# Design review: a nanobody against LpoB

The starting design is a 114-residue nanobody set against a mostly helical, acidic face of the bacterial penicillin-binding protein activator LpoB.

Target: MKKILTLTMLFALASCGGFQAERVSGDTSDEKSLEITDAWVTRDTENSVETVIQKMKQHKGFKNYLLKLGRRPKVFVAEFSNQTAEPYFPSDDISDEFLTQLSESGEYILIDASAREALLKEIQYQNDGMVSPAEAKKIGNAAGADIMIFGNVRMQPRSRSGKTLKEYTMNIRMTDISRGVEVMRTRTRVNKYSEKSKVGW

Starting design: QVQLVESGGGLVQAEGSLRLSCLVSGDIFSGKALGWYRQAPGKQREFVARITTKGTLSYADSVRGRFTISKDNSKKTLYLQMGSLQPEDTAVYYCRLSDRGSYWGQGTQVTVSS

Predicted starting complex, target first:
């Protein structure tokens, strides 16, 4: 008699675990997220550039560089390299966003747009779209820059059980032009999920 | 097909005002990044003002305090109110909409005479 009552209380407590079941059934945010394309969109550009610039500003090597420089740096920003398997990946929009956010901060002096355009054509990029310290020093001196910033975006696709995961990684590096050395490097990651639509359509 | 059509450009005297409009045709407008850029003769295109996907407004230093960007989602129209115009503001003004890539208008000429 008493054991049956205790077992009933345990089943009642397990049944009252509906809070967890409601969270699982309420996981429609994942399905709505899966209805969102796994493609890179402008919000990803805005967010990833914002994140990588914040990491840049927090970097001890860059902070020490700025303390020694003692003024707003003159910055040459190279084109971000598309190192994804997606030939239409919007790396130009990423470069534009990076320049725009630097300009909005008021903390940097950007190299004149016409001079930048001319010098972009002269850069000898490495296979991964990065710039060697010697090349950065050559181009940066021609631009009158204190630092050069350059970077790439990579993507690693994965598929498991009908889900597609695209792991985008945005990498940036910075070279001190006067010394020809790396000041900092950092990265940010953006994961995009999709699930195949209902099969049979 | 997304198309952007600018209007409201013209000739104006220094210290004058103009309001530019950009009508966006197509199904995308709300929640997208929107902006104004300009290109003076012999120069590269430069940033003027934008609304981010989060709705944050920002301006180039050269126009801050003189220009105001706004939008009307129901009319699918982006605006640029330009005040205290100077000859240096003379350019072709372009509207931009960004979604997965960028869409550009054909531009509208603004000429500020001294």
């Amino acid at each position: 008699m008493k054991k049956i009552l205790t077992l009933t209380m345990l089943f009642a407590l397990a049944s009252c675990g509906g809070f967890q079941a409601e969270r699982v059934s309420g996981d429609t945010s994942d399905e709505k997220s899966l209805e969102i394309t796994d493609a890179w969109v402008t919000r990803d550009t805005e967010n990833s550039v914002e994140t990588v610039i914040q990491k840049m500003k927090q970097h001890k090597g860059f902070k020490n560089y700025l303390l020694k420089l003692g003024r707003r740096p003159k910055v040459f920003v190279a084109e971000f390299s598309n190192q994804t398997a997606e030939p239409y990946f919007p790396s130009d929009d990423i470069s534009d966003e990076f320049l725009t956010q630097l300009s909005e901060s008021g903390e940097y002096i950007l190299i004149d747009a016409s001079a930048r355009e001319a010098l972009l054509k002269e850069i000898q990029y490495q296979n991964d779209g990065m710039v060697s310290p010697a090349e950065a020093k050559k181009i940066g001196n021609a631009a009158g820059a204190d630092i050069m910033i350059f970077g790439n975006v990579r993507m690693q696709p994965r598929s498991r059980s009908g889900k597609t995961l695209k792991e985008y990684t945005m990498n940036i590096r910075m070279t001190d032009i006067s010394r020809g050395v790396e000041v900092m490097r950092t990265r940010t990651r953006v994961n995009k999920y999709s699930e195949k639509s209902k099969v049979g359509w | 097909q997304v198309q952007l059509v600018e209007s409201g450009g013209g000739l104006v005297q220094a210290e004058g005002s103009l309001r530019l409009s950009c009508l966006v045709s197509g199904d995308i407008f709300s929640g997208k990044a929107l902006g104004w850029y300009r290109q003076a003769p012999g120069k590269q295109r430069e940033f003027v003002a934008r609304i981010t996907t989060k709705g944050t407004l920002s301006y180039a230093d050269s126009v801050r305090g003189r220009f105001t960007i706004s939008k009307d989602n129901s009319k699918k129209t982006l605006y640029l109110q330009m005040g205290s115009l100077q000859p240096e503001d003379t350019a072709v003004y372009y509207c931009r909409l960004s979604d997965r890539g960028s869409y550009w208008g054909q531009g509208t000429q603004v000429t500020v005479s001294s």

Numbering runs sequentially along each chain, not by an antibody scheme. All structures and binding changes here are predicted, not measured.

In CDR2, binder Arg50 forms salt bridges with target Glu97 and Glu104, Thr53 nestles against target Thr42, Arg43 and Glu46, and Lys54 reaches target Asn47 and Glu50. CDR3 meets target Thr37, Thr42 and Asp93. From the framework, Phe47 rests on target Thr100, and Gln44 on target Ala113, Ser114 and Glu117.

## 1. p.Tyr59Asn + p.Ser102Asn

Binder Tyr59 in CDR2 has no stable target contact, while Ser102 in CDR3 hydrogen-bonds to target Asp93. With both mutations, predicted binding rises, and the pair is carried forward.

Asn102 keeps that bond, and Asn59 grazes target Glu104. The binder shifts, gaining hydrogen bonds from Arg64 to the target Glu104 backbone and from Ser98 to target Thr42, but losing Arg96's salt bridge to Asp93. The new seating may explain the gain, though neither mutation can be credited alone.

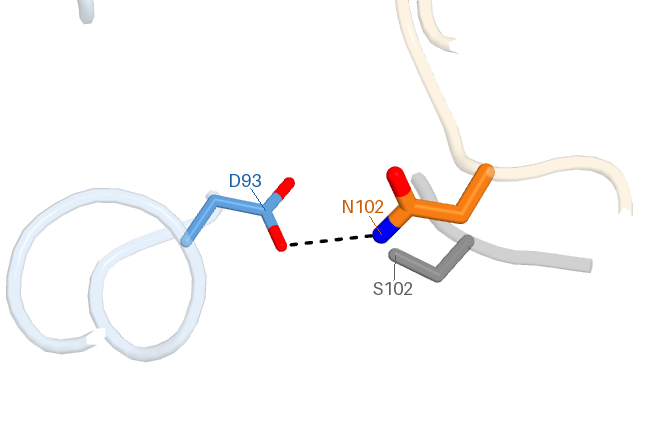
p.Ser102Asn beside target Asp93, with the old side chain gray, the new one orange and the target blue. Each close-up shows one of several predicted models, with close polar atoms joined by dashes; the text follows the consensus of the predictions, so the two can differ.

## 2. p.Thr52Asn + p.Thr53Glu

Binder Thr52 brushes target Glu46, and Thr53 hydrogen-bonds to target Arg43 and Glu46 through both backbone and side chain. The computed verdict on binding: much worsened.

No reliable pose emerges. A glutamate beside Glu46 could be repelled, but the two effects cannot be separated.

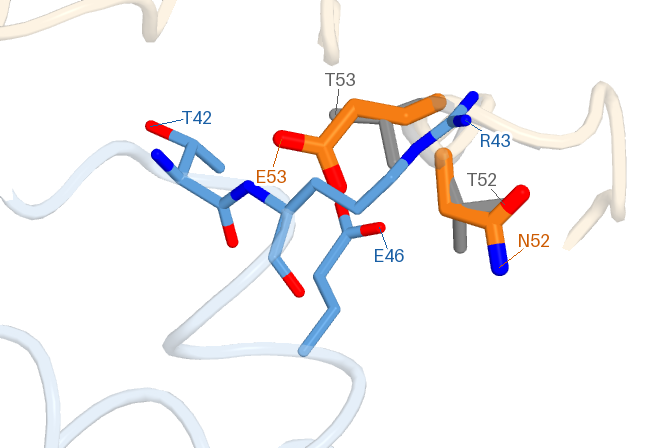
p.Thr52Asn + p.Thr53Glu laid onto the earlier pose, near target Thr42, Arg43 and Glu46.

## 3. p.Arg50Val + p.Asp99Trp

Binder Arg50 bridges target Glu97 and Glu104, while Asp99 in CDR3 bonds backbone to backbone with target Thr42. With these mutations included, the binder is expected to fall far short of the running best.

Its placement becomes uncertain. Valine cannot form salt bridges, and tryptophan may disturb the CDR3 backbone; either could be responsible.

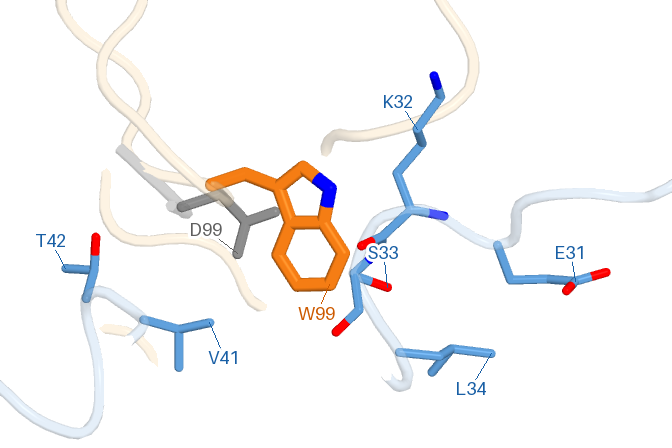
p.Asp99Trp laid onto the earlier pose, with target Glu31, Lys32, Ser33, Leu34, Val41 and Thr42.

## 4. p.Thr52Ser + p.Asn59Tyr

Binder Thr52 and Asn59 lightly touch target Glu46 and Glu104, respectively. Together, the mutations make a looser binder in the model.

Ser52 still grazes Glu46, but Tyr59 finds no lasting contact. The binder moves: Phe47 and Arg50 leave target Thr100, and Arg50 loses Glu104. CDR3 gains hydrogen bonds and recovers Arg96's bridge to target Asp93, apparently too little to compensate.

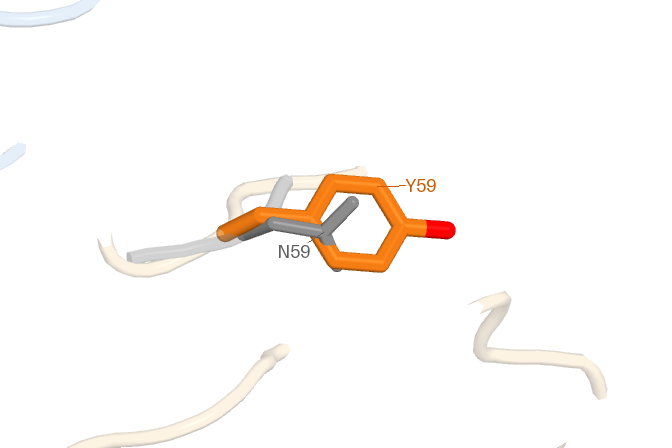
p.Asn59Tyr with the old binder laid onto the new pose and no target residue close enough to draw.

## 5. p.Asn59Lys

Binder Asn59 sits at the rim, just reaching target Glu104. With lysine there, binding drops, per the model.

The pose shifts, and Lys59 only skims Glu104, forming no salt bridge. The contacts do not explain the loss.

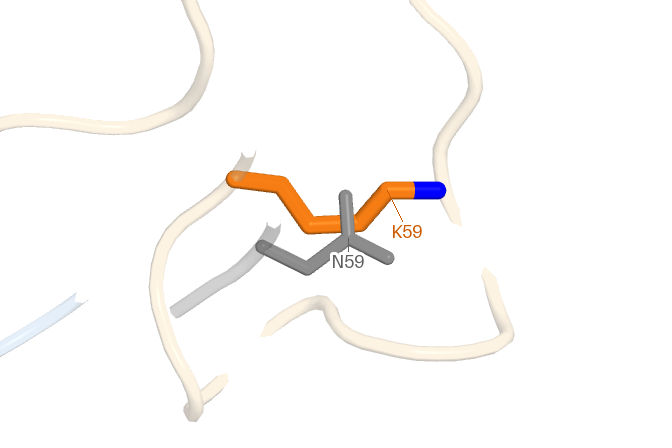
p.Asn59Lys, with no target residue near enough to draw.

## 6. p.Ala33Ser

Binder Ala33 in CDR1 makes slight contact with target Thr42 and Glu46. The predicted binding verdict for serine: improved. It joins the running best.

Ser33 touches the same residues just as lightly, but the pose adjusts and binder Arg50 adds a salt bridge to Glu46. The benefit may be indirect, with a small polar side chain helping Arg50 settle among the glutamates.

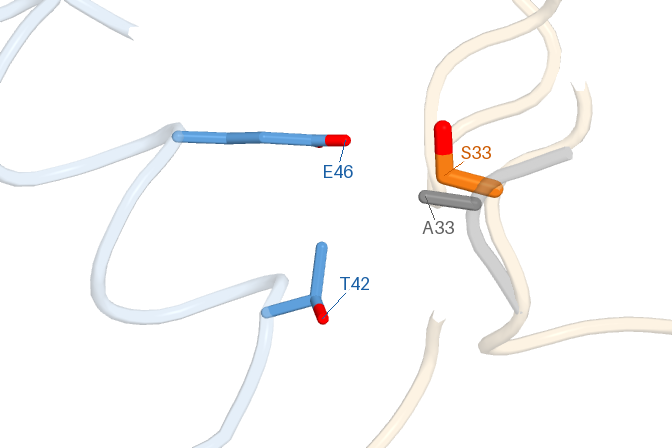
p.Ala33Ser beside target Thr42 and Glu46.

## 7. p.Ser58Gly

Binder Ser58 in CDR2 lies against target Glu104 and hydrogen-bonds to it. With glycine in its place, the design is predicted to outbind the running best, and the mutation is kept.

Gly58 gives up the bond and retains only a glancing contact. Room for Glu104, which also pairs with binder Arg50, may be worth more than that hydrogen bond.

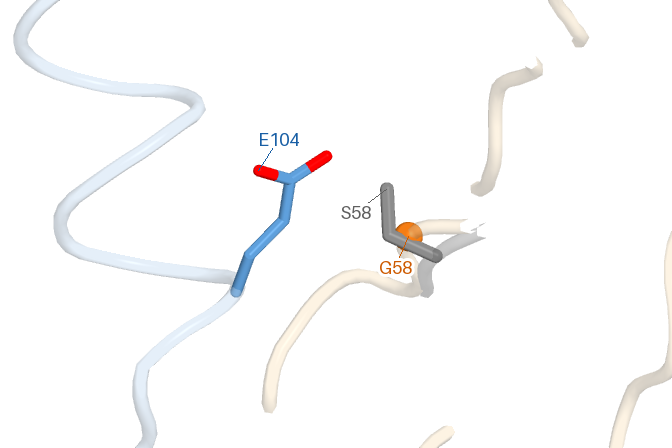
p.Ser58Gly next to target Glu104.

## 8. p.Lys54Ile

Binder Lys54 lies along target Arg43, hydrogen-bonds to Asn47 and forms a salt bridge with Glu50. Isoleucine makes this a much looser binder in the prediction.

Ile54 holds no target contact. The binder shifts, and Thr53 and Arg64 lose hydrogen bonds to target Arg43 and Ser103, respectively. Lysine's reach and charge appear to steady more than its own site.

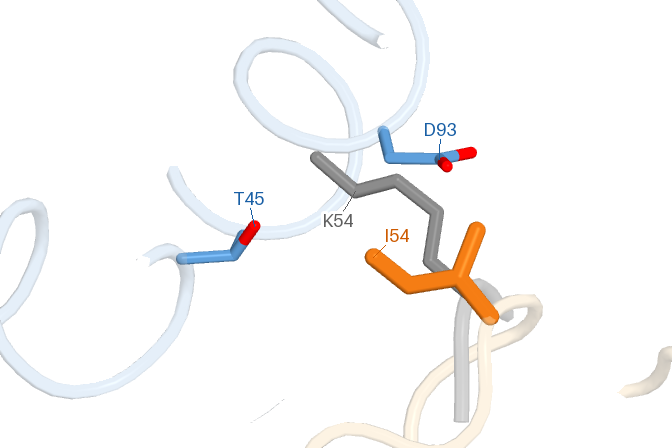
p.Lys54Ile with the old binder laid onto the new pose, showing target Thr45 and Asp93.

## 9. p.Thr52Arg + p.Thr53Trp

Binder Thr52 now rests against target Glu46, beside Thr53's hydrogen bonds to Arg43 and Glu46. With both replaced, modelled binding drops sharply.

Arg52 forms salt bridges with target Glu46 and Glu50, and CDR1 gains hydrogen bonds. Trp53 still meets Arg43 and Glu46, but loses threonine's backbone bonds and its contact with target Thr42. Binder Lys54 also loses its bond to Asn47, and Ser98 its bond to Thr42. The new salt bridges seemingly cannot replace that close fit.

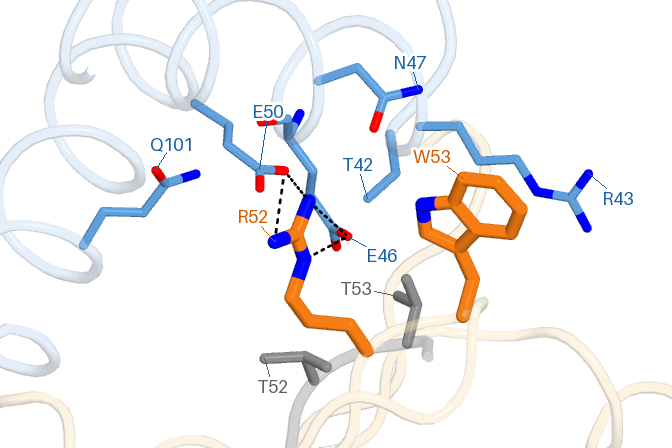
p.Thr52Arg + p.Thr53Trp among target Thr42, Arg43, Glu46, Asn47, Glu50 and Gln101.

## 10. p.Gly58Asp

Binder Gly58 only brushes target Glu104. The computed binding verdict for aspartate: greatly worsened.

The model cannot place the binder with confidence. Aspartate probably crowds Glu104 while bringing a like charge next to it.

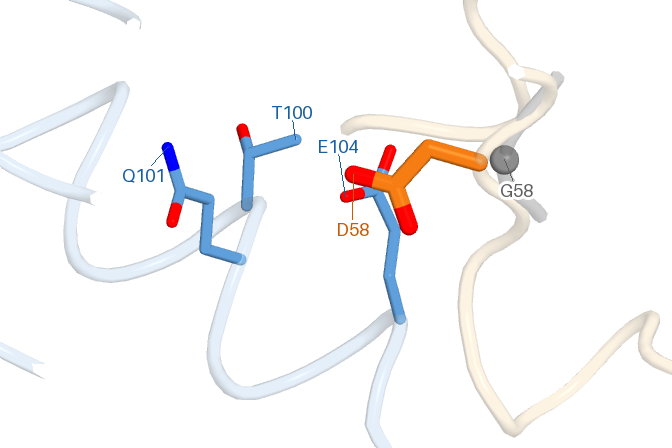
p.Gly58Asp laid onto the earlier pose, near target Thr100, Gln101 and Glu104.

## 11. p.Gly58Leu

The same glycine beside target Glu104 becomes large and nonpolar. With leucine there, the binder is expected to underperform the running best by a wide margin.

Leu58 presses on Glu104 and the pose moves. Binder Phe47 and Arg50 both lose Glu104, and Arg50 also leaves target Thr100, although Ser33 gains a hydrogen bond to Glu46. Bulk alone seems enough to displace more valuable contacts.

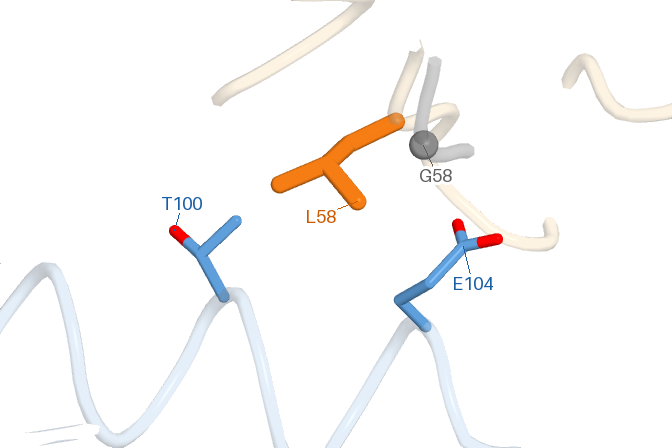
p.Gly58Leu with target Thr100 and Glu104.

## 12. p.Thr53Ser

Binder Thr53 fits against target Thr42, Arg43 and Glu46, hydrogen-bonding to Arg43 and Glu46. Serine is predicted to make the binder far looser.

No dependable pose remains, even though the hydroxyl is preserved. Threonine's methyl group probably fills space and orients that hydroxyl, so conservative chemistry is not enough here.

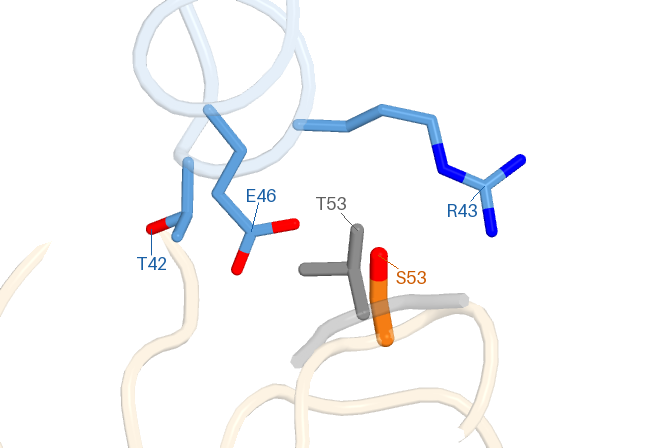
p.Thr53Ser laid onto the earlier pose, with target Thr42, Arg43 and Glu46.

## 13. p.Asn59His

Binder Asn59 now skims target Ser103 and Glu104. With histidine, predicted binding holds steady, and asparagine stays.

His59 makes the same faint contacts. Binder Asp61 comes to rest on target Gly106, without evident benefit.

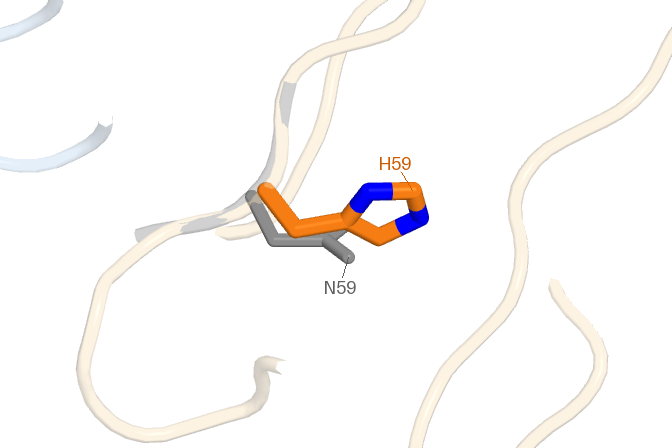
p.Asn59His, with no target residue within drawing distance.

## 14. p.Gly58Arg

Binder Gly58, lightly touching target Glu104, is replaced by a long, positive side chain. The modelled binding verdict: much worsened.

The pose is no longer trustworthy. Arginine complements glutamate in charge, so lack of space is the likelier problem, as with leucine.

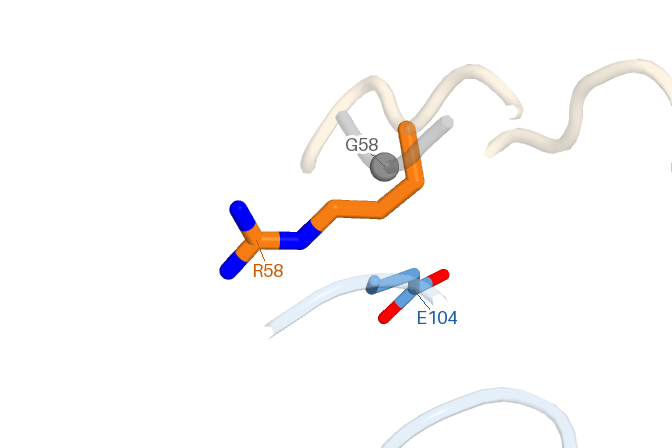
p.Gly58Arg beside target Glu104.

## 15. p.Ser33Gly

Binder Ser33 makes only slight contact with target Thr42 and Glu46. With glycine, the design is predicted to trail the running best badly.

No convincing complex forms in the model, and such faint contacts hardly explain why. Since alanine and serine both support a pose, a small side chain may be needed to brace the binder here.

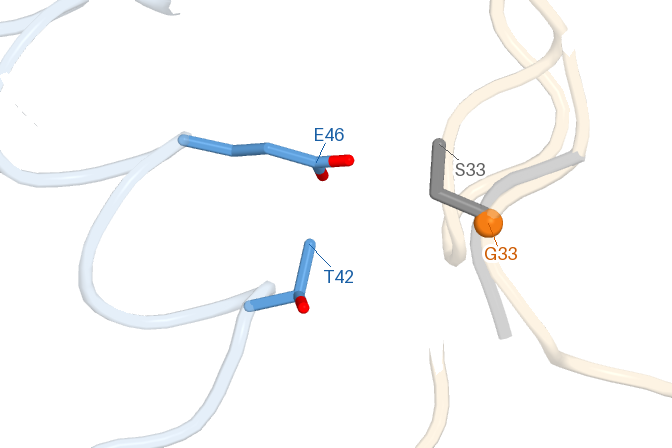
p.Ser33Gly laid onto the earlier pose, near target Thr42 and Glu46.

## 16. p.Asn59Gln

Binder Asn59 lies at the edge of target Ser103 and Glu104. Glutamine leaves the binder neither tighter nor looser in the prediction, and is not adopted.

Gln59 grazes the same residues. Like histidine, it suggests that this rim position accepts mid-sized, largely neutral polar side chains.

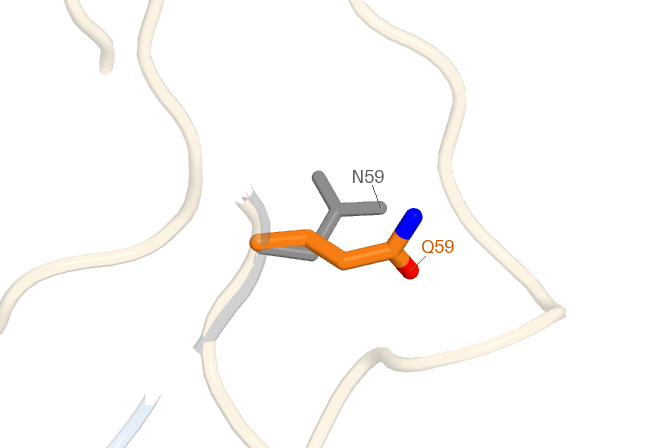
p.Asn59Gln, with no target residue close enough to show.

## 17. p.Arg50Ser

Binder Arg50 forms salt bridges with target Glu46, Glu97 and Glu104 and leans on Thr100. With serine, computed binding drops steeply.

The binder has no well-defined placement. Serine is short and uncharged, so the glutamate cluster presumably loses its partner. This also suggests that removing Arg50 could alone account for the outcome of design 3.

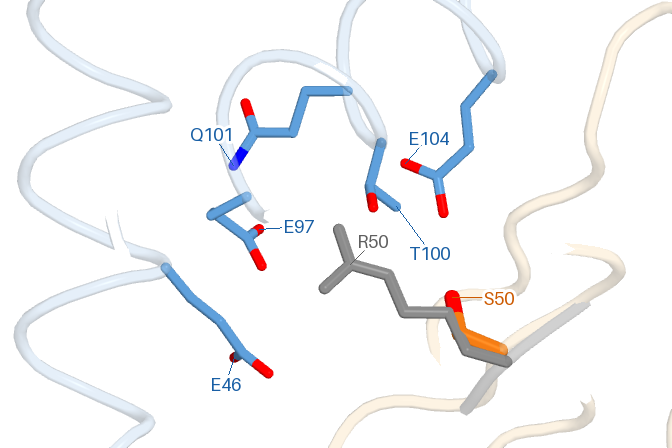
p.Arg50Ser laid onto the earlier pose, with target Glu46, Glu97, Thr100, Gln101 and Glu104.

## 18. p.Gly58Lys + p.Ser98Asp

Binder Gly58 brushes target Glu104, while Ser98 in CDR3 sits against target Thr42 and hydrogen-bonds to it. The predicted binding verdict for the pair: greatly worsened.

No credible pose results. Lysine probably crowds position 58, as other large residues seem to. Aspartate might clash in charge with nearby target Asp93, but its effect is not isolated.

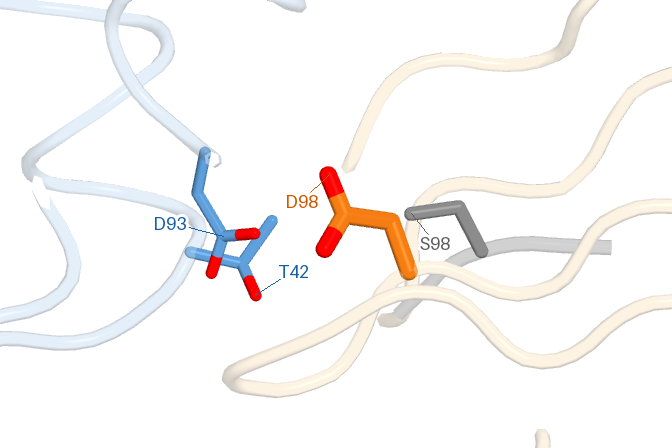
p.Ser98Asp with target Thr42 and Asp93.

## The overall best

Design 7 is the best, carrying p.Ala33Ser + p.Ser58Gly + p.Tyr59Asn + p.Ser102Asn. It is predicted to bind far better than the start, with a confidently modelled interface.

Final design: QVQLVESGGGLVQAEGSLRLSCLVSGDIFSGKSLGWYRQAPGKQREFVARITTKGTLGNADSVRGRFTISKDNSKKTLYLQMGSLQPEDTAVYYCRLSDRGNYWGQGTQVTVSS

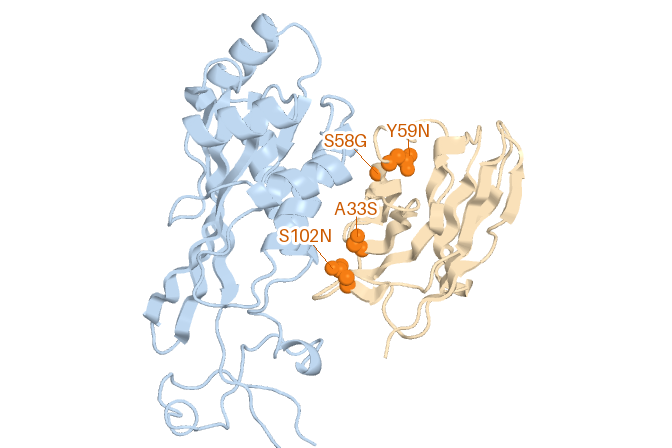
The whole final complex, with the target pale blue, the binder pale orange and side chains that differ from the start as orange spheres.

## What this target wants

The predictions favor positive charge at specific sites: binder Arg50 among target Glu46, Glu97 and Glu104, and Lys54 reaching target Asn47 and Glu50. Position 53 wants threonine, whose shape and hydroxyl suit target Thr42, Arg43 and Glu46.

They favor glycine at binder position 58, leaving room for target Glu104, and serine at 33 over alanine or glycine. Position 59 takes asparagine, histidine or glutamine about equally.

Supporting contacts come from binder Ser98 and Asp99 on target Thr42, Phe47 on target Thr100 and Glu104, Asp61 on target Arg72 and Ser103, Arg64 on the target Ser103–Glu104 backbone, and Gln44 around target Ser114. None of these binder residues is tested singly, nor is Thr52 or Asn102.

The predictions argue against removing the charges at 50 and 54, replacing Thr53, putting bulk at 58, or using glycine at 33. They also discourage adding positive charge merely because the surface is acidic: arginine at 58 and lysine at 59 both lower predicted binding.